Scientist: The target is an HTH LytTR-type domain-containing protein from Bacteroidales, and the binder is a 70-residue minibinder.

Target: MDNILLFSTRDELTRIRLERVMYFEADANYTKVVFSNGVTATLLTSLVHLEKLIAGVLIEKNSIFVRIGKRYIINSAYLFQINVLRQRLVLSDLASPYTATLSVSKDALRKLKALYTTPVRRSAADVEGVQPRPDGEAVSQ

Starting binder: NEEEEITEELKEEFKENFYDMVGANPGKYSKEEIDELYAEKYGEFRERLPELVKLKKEARKRGIYFFFLL

Here is the predicted structure of the unmutated complex.
């Protein structure tokens, strides 16, 4: 299901299809939004506040958005590769040439990887991983 | 009464947005400065309120989630 958010400031109206968001990144008091095609937008709200808004939207569908530390909320539907050794998280649509490579601590990546190797049973607002990959063994790179 | 309900929702959104902004800048504002800023921003919000009610009402008809930001 395609969830559309509309954010209004005095000077801007920003329309976002959550399905096409690859990740959100904290940028001081703002949130940077990165879409699956590499387009970006800036929302004049904190990542913490945005997380609350998204949770309200996705109550019934279980959020596929996963909080990663203080810096990111990722869309797990685009999770392509977790590389703990190199401290990298790769997100890809595979239908688009754009690929996002995020720098993430080893601890955060180990936690994320573990979610895909164990059963998941809870809201993404409280958990860093939402959709385990069935062969989530693993990329051990 | 739908418009009245939307109006109350927007007022709550304003408070959430305002305190998110203040909380993102810890130690920047005294209590008196926060009160003054609130009054200023609320005045700006009130000028926009009829437009925001219209936008949120239209968004609801289309299944779109509308959020006000400062």
């Amino acid at each position: 299901m395609d969830n559309i958010l509309l954010f209004s400031t005095r000077d801007e109206l920003t329309r976002i299809r959550l399905e096409r968001v690859m990740y959100f990144e904290a940028d001081a008091n703002y949130t940077k939004v990165v879409f699956s095609n590499g387009v970006t937008a800036t929302l004049l709200t904190s990542l913490v506040h945005l997380e609350k808004l998204i949770a309200g939207v996705l109550i019934e569908k279980n959020s596929i958005f996963v909080r990663i530390g203080k810096r990111y909320i990722i869309n797990s539907a685009y999770l392509f590769q977790i590389n703990v050794l190199r401290q990298r998280l790769v997100l890809s649509d595979l239908a688009s040439p754009y690929t996002a490579t995020l720098s993430v601590s080893k601890d955060a990546l180990r936690k994320l990887k573990a979610l895909y190797t164990t059963p998941v049973r809870r809201s993404a607002a409280d958990v860093e991983g939402v959709q385990p990959r069935p062969d989530g063994e693993a990329v051990s790179q | 009464n739908e418009e009245e309900e939307i109006t109350e929702e927007l007022k709550e959104e304003f408070k959430e947005n305002f305190y998110d902004m203040v909380g993102a800048n810890p130690g920047k504002y005294s209590k008196e400065e926060i009160d003054e800023l609130y009054a200023e921003k609320y005045g700006e919000f009130r000028e926009r309120l009829p437009e925001l009610v219209k936008l949120k009402k239209e968004a609801r008809k289309r299944g779109i989630y509308f959020f006000f930001l400062l």

How does the binder sit?

Colleague: Its strand pairs with a target strand: binder Y65, F67 and L69 make backbone hydrogen bonds along target I4, L6 and S8, while their side chains cover a largely hydrophobic patch. Elsewhere, binder D20 hydrogen-bonds to target S46, binder N25 to target N29, and binder R48 to target S8 and T9. All structures and binding outcomes here are computed, not measured.

Scientist: Call the best design so far the parent. Is the N25L+F66I mutant predicted to bind worse than the parent?

Colleague: Yes, far worse, and it has no reliable placement. Leucine cannot keep the binder loop's hydrogen bond to target N29, and isoleucine may fit target L6 and S8 less well than phenylalanine. Either could be responsible.

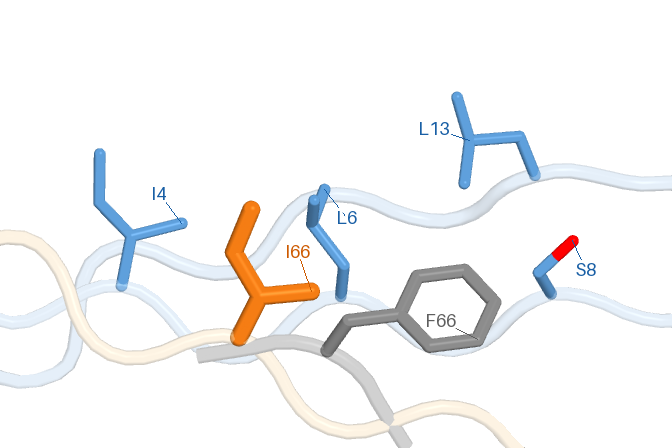
F66I near target I4, L6 and S8, with the old side chain gray, the new one orange and target residues blue. Only one of the repeated predictions is pictured each time, with dashes for its possible hydrogen bonds; a bond that most other predictions lack is treated as absent in the text.

Scientist: Is A24S+L69S expected to bind the target more tightly than the parent?

Colleague: No, much more weakly, and its position is uncertain. In the parent, binder A24 rests against target N29, and binder L69 against target F7, T9 and T45. A small, polar serine probably cannot replace that leucine's hydrophobic bulk.

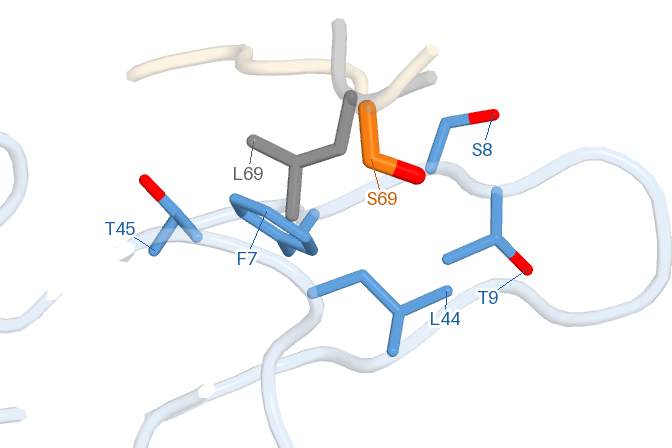
L69S beside target F7, T9 and T45.

Scientist: Which direction does predicted binding move with R48S+F66H?

Colleague: Sharply downward, with no dependable bound structure. Serine is probably too short for arginine's hydrogen bonds to target S8 and T9, while histidine puts a more polar ring where phenylalanine meets target L6.

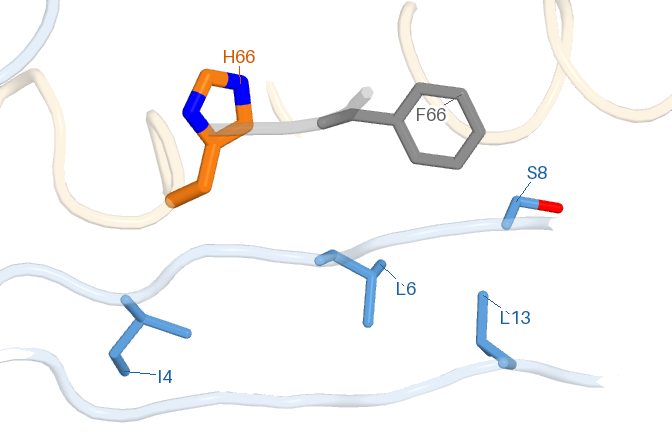
F66H overlaid on the parent's pose, near target L6 and S8.

Scientist: True or false: E44Y+Y65Q would outperform the parent in predicted binding.

Colleague: False, it would fall far short. Binder E44 only grazes target R10, whereas binder Y65 lies against target L5 and V57. Losing that ring is a plausible cause, but the mutant cannot be placed well enough to tell.

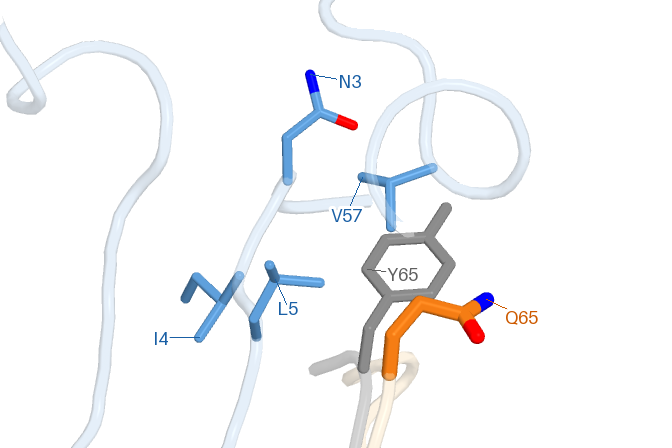
Y65Q near target L5 and V57.

Scientist: Does N17S+R48Y bring about stronger binding?

Colleague: Yes, stronger binding is predicted, and this becomes the parent. On the binder's second helix, tyrosine trades arginine's hydrogen bonds for packing against target R10, whose long side chain can suit an aromatic ring. Binder position 17 still only brushes target H49, and binder N25 loses its bond to target N29. Tyrosine seems the likelier contributor, though the changes come together.

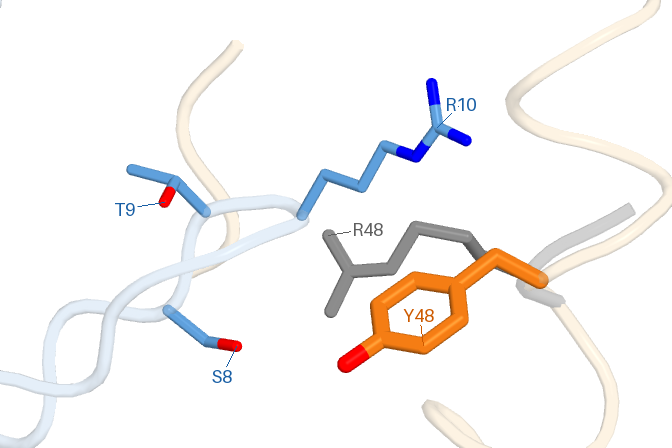
R48Y beside target S8, T9 and R10.

Scientist: Is L52T+Y65H worse at binding than this new parent?

Colleague: No, it is predicted to be better, and both changes carry forward. Histidine keeps tyrosine's backbone bonds and its packing against target L5 and V57. Binder position 52 gives up a faint contact with target S8, while binder E44 gains a salt bridge to target R10. That bridge may help; the changed residues' own contacts don't explain the gain.

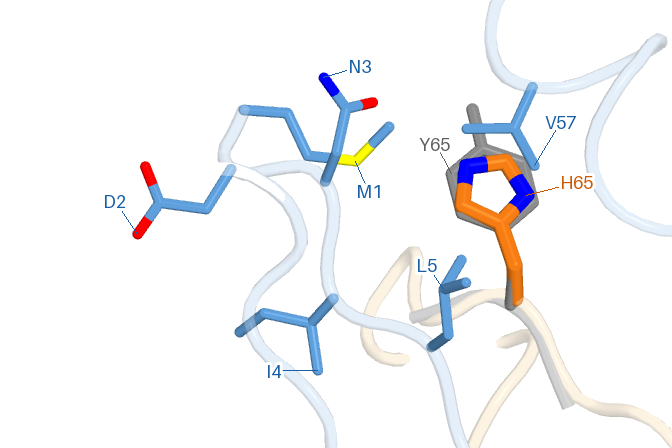
Y65H near target I4, L5 and V57.

Scientist: Does I64E+H65Y bind more tightly than the parent?

Colleague: Yes, its modelled binding is tighter, so it takes over as parent. In the binder's loop, E64 gives up isoleucine's contact with target L6, stays against I4 and forms a salt bridge with R15. The restored tyrosine adds contact with target K61 and a hydrogen bond to E60. Both may help by reaching charged residues bordering the hydrophobic patch.

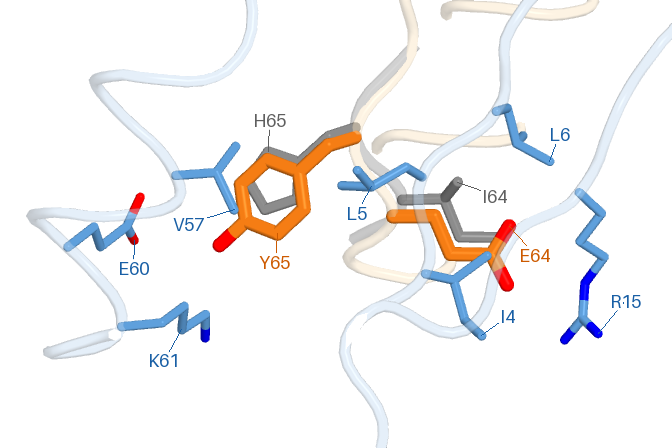
I64E+H65Y among target I4, R15, V57, E60 and K61.

Scientist: Which way does binding go with D20L+E64T?

Colleague: Steeply downward in the prediction, with no clear docking position. Binder D20, on the first helix, hydrogen-bonds to target T45 and S46, which leucine's side chain cannot do. Threonine also lacks the charge to pair with target R15.

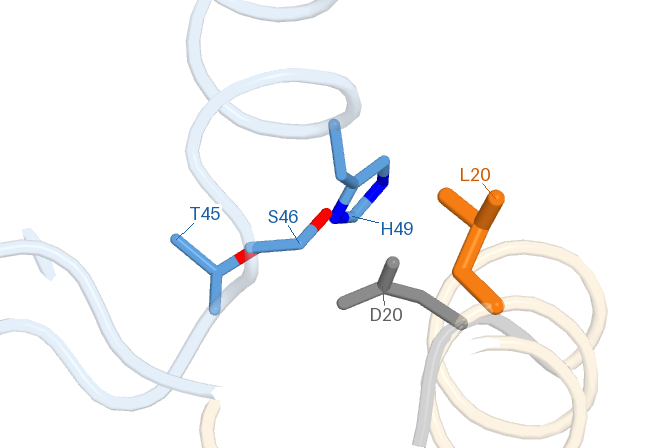
D20L overlaid on the parent's pose, near target T45, S46 and H49.

Scientist: True or false: Y65F+L69S would beat the parent.

Colleague: False, its computed binding is much weaker. Phenylalanine still covers target L5 and V57 but has no hydroxyl for E60. Serine touches target F7 and bonds to the L44 backbone, but leaves T45. Binder D20 also loses its hydrogen bonds. The strand pairing survives, so that alone appears insufficient.

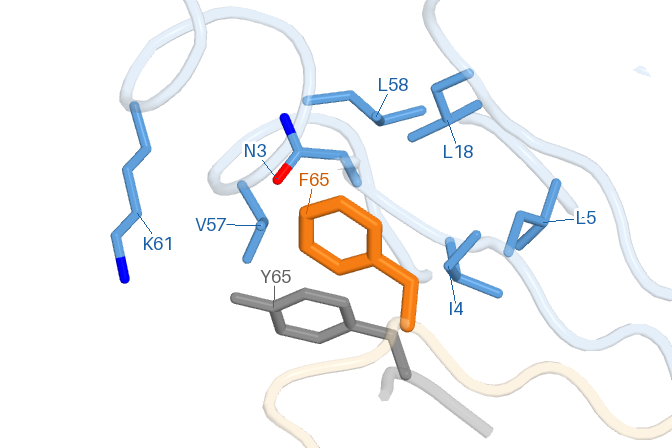
Y65F among target L5, L18, V57 and L58.

Scientist: Does F68W+L69K strengthen binding?

Colleague: No, predicted binding weakens greatly, and the arrangement is unresolved. Binder F68 only skims target S8, so tryptophan's effect is hard to judge. Lysine brings a charge to leucine's place beside target F7, probably a poor match.

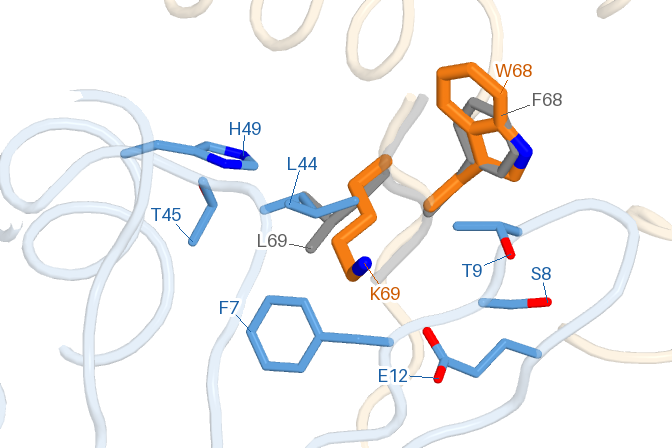
F68W+L69K near target F7, S8 and T45.

Scientist: Is Y48R+Y65H a worse binder than the parent?

Colleague: Yes, it is predicted to be worse. Arginine still contacts target R10 and bonds to its backbone, but brings like charges together. Histidine loses the contacts with target E60 and K61. Since Y65H also appears in an improved mutant, any cost it has may depend on its neighbours.

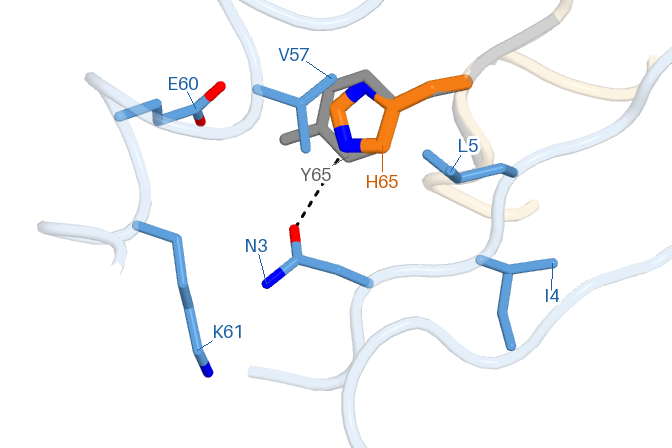
Y65H near target N3, V57, E60 and K61.

Scientist: Does A24R+F68S hold the target more tightly?

Colleague: No, predicted binding is essentially unchanged, and the parent stays. Arginine adds contacts with target T45, S46 and the L44 backbone, but binder N25 loses its hydrogen bond and binder E44 its salt bridge, perhaps cancelling the gain. Serine, like phenylalanine, hardly meets target S8.

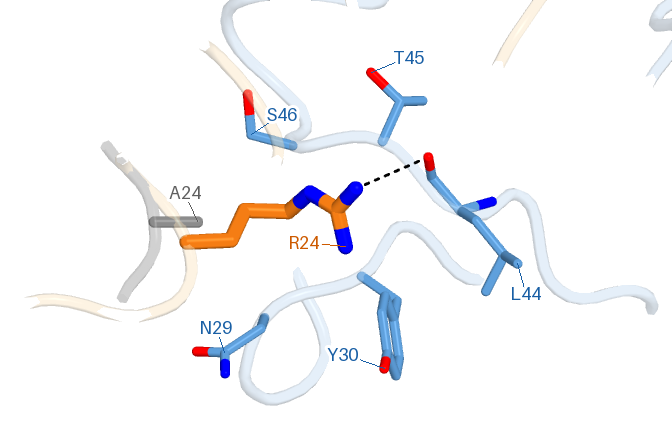
A24R beside target N29, L44, T45 and S46.

Scientist: Where does predicted binding move with F66L+L69Y?

Colleague: Far downward, with no trustworthy structure to explain it. Leucine removes the ring lying against target L6 and S8, and tyrosine may fit poorly beside target F7 and T45.

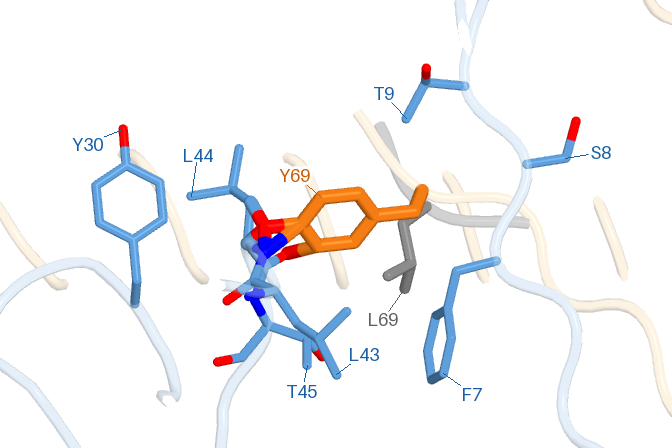
L69Y near target F7, L44 and T45.

Scientist: True or false: D20Y+L69H would outperform the parent.

Colleague: False, it is expected to bind far worse. Tyrosine reaches the target's N29 backbone but forfeits aspartate's hydrogen bonds to T45 and S46. Histidine stays against target F7, exchanging T45 for T9, L43 and L44. Binder N25 and Y65 also lose their bonds to target N29 and E60, respectively. The new contacts apparently don't compensate.

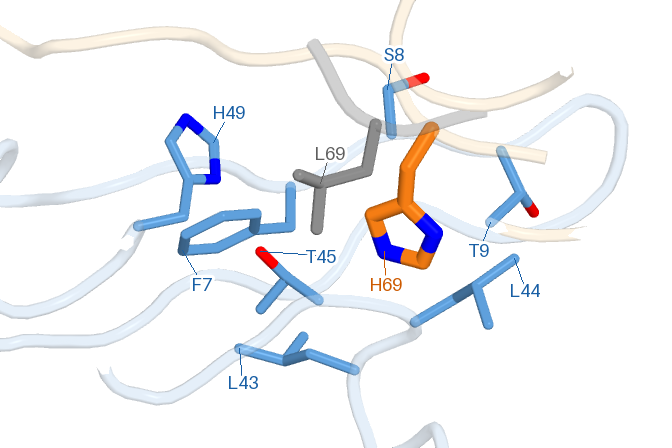
L69H among target F7, T9, L43 and L44.

Scientist: Does E16D+Y48R produce stronger binding?

Colleague: No, modelled binding weakens. Binder position 16 remains at the fringe, near target H49. Arginine lies against target R10, but binder E44 loses its salt bridge there. Both mutants that restore arginine fare worse, suggesting that tyrosine better suits this positively charged neighbour.

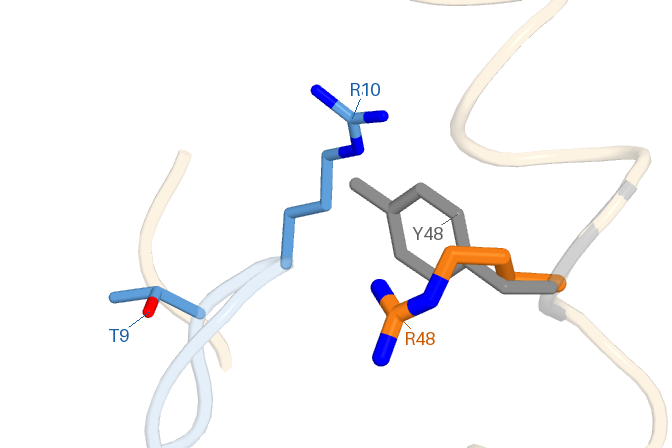
Y48R beside target T9 and R10.

Scientist: Is S17T+E64D worse at binding than the parent?

Colleague: Yes, far worse by prediction. Aspartate touches target I4 and L6 but makes no salt bridge to R15, perhaps because it is shorter. Threonine presses closer to target H49, while binder D20 loses its bonds to target T45 and the S46 backbone, and binder A24 leaves target N29. Either change could matter.

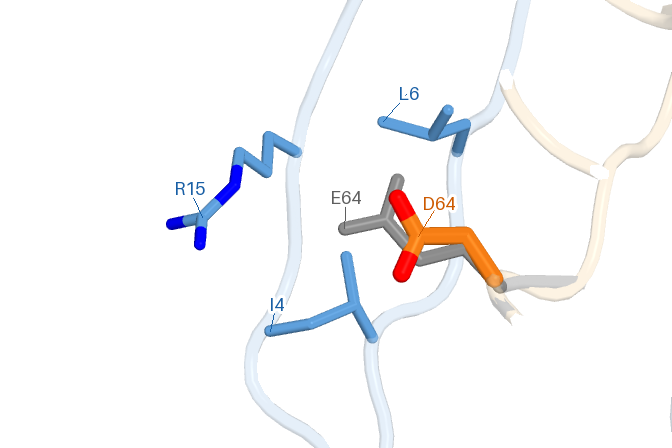
E64D near target I4, L6 and R15.

Scientist: Is D20Q+F68K predicted to bind more tightly?

Colleague: No, much more weakly. Glutamine keeps a bond to target S46 but loses those to its backbone and to T45, suggesting that the shorter, charged aspartate fits better. Lysine settles against target S8, while binder Y65 loses target E60 and K61, and binder F67 loses target I54.

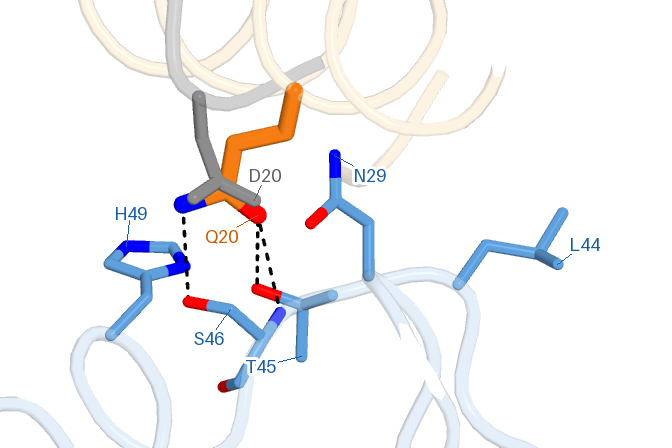
D20Q beside target T45, S46 and H49.

Scientist: Which design comes out best overall?

Colleague: The one carrying N17S+R48Y+L52T+I64E, with its original Y65 restored. It is predicted to bind far better than the start, with a confidently modelled interface.

Final binder: NEEEEITEELKEEFKESFYDMVGANPGKYSKEEIDELYAEKYGEFREYLPETVKLKKEARKRGEYFFFLL

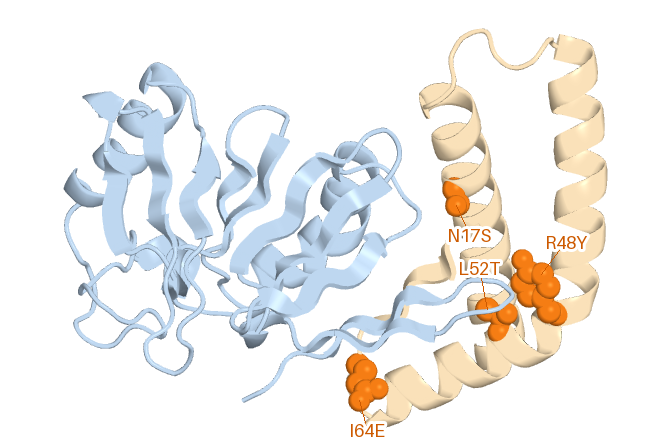
The final complex, with the target pale blue, the binder pale orange and side chains that differ from the start as orange spheres.

Scientist: What does this target want from a binder?

Colleague: The predictions favor a strand paired along target I4 to S8, with aromatic side chains at binder positions 65 to 67 and leucine at 69 against target F7. Around it, they favor binder D20 hydrogen-bonding to target T45 and S46, binder E64 reaching target R15, binder Y65 bonding to target E60, and binder Y48 and E44 meeting target R10. Binder positions 24 and 68 tolerate A24R+F68S.

They argue against replacing binder D20, F66 or L69, or shortening E64, since every such mutant has much weaker predicted binding. Those changes all come in pairs, so each position's share is an inference, and the case for binder F67 rests on its contacts alone.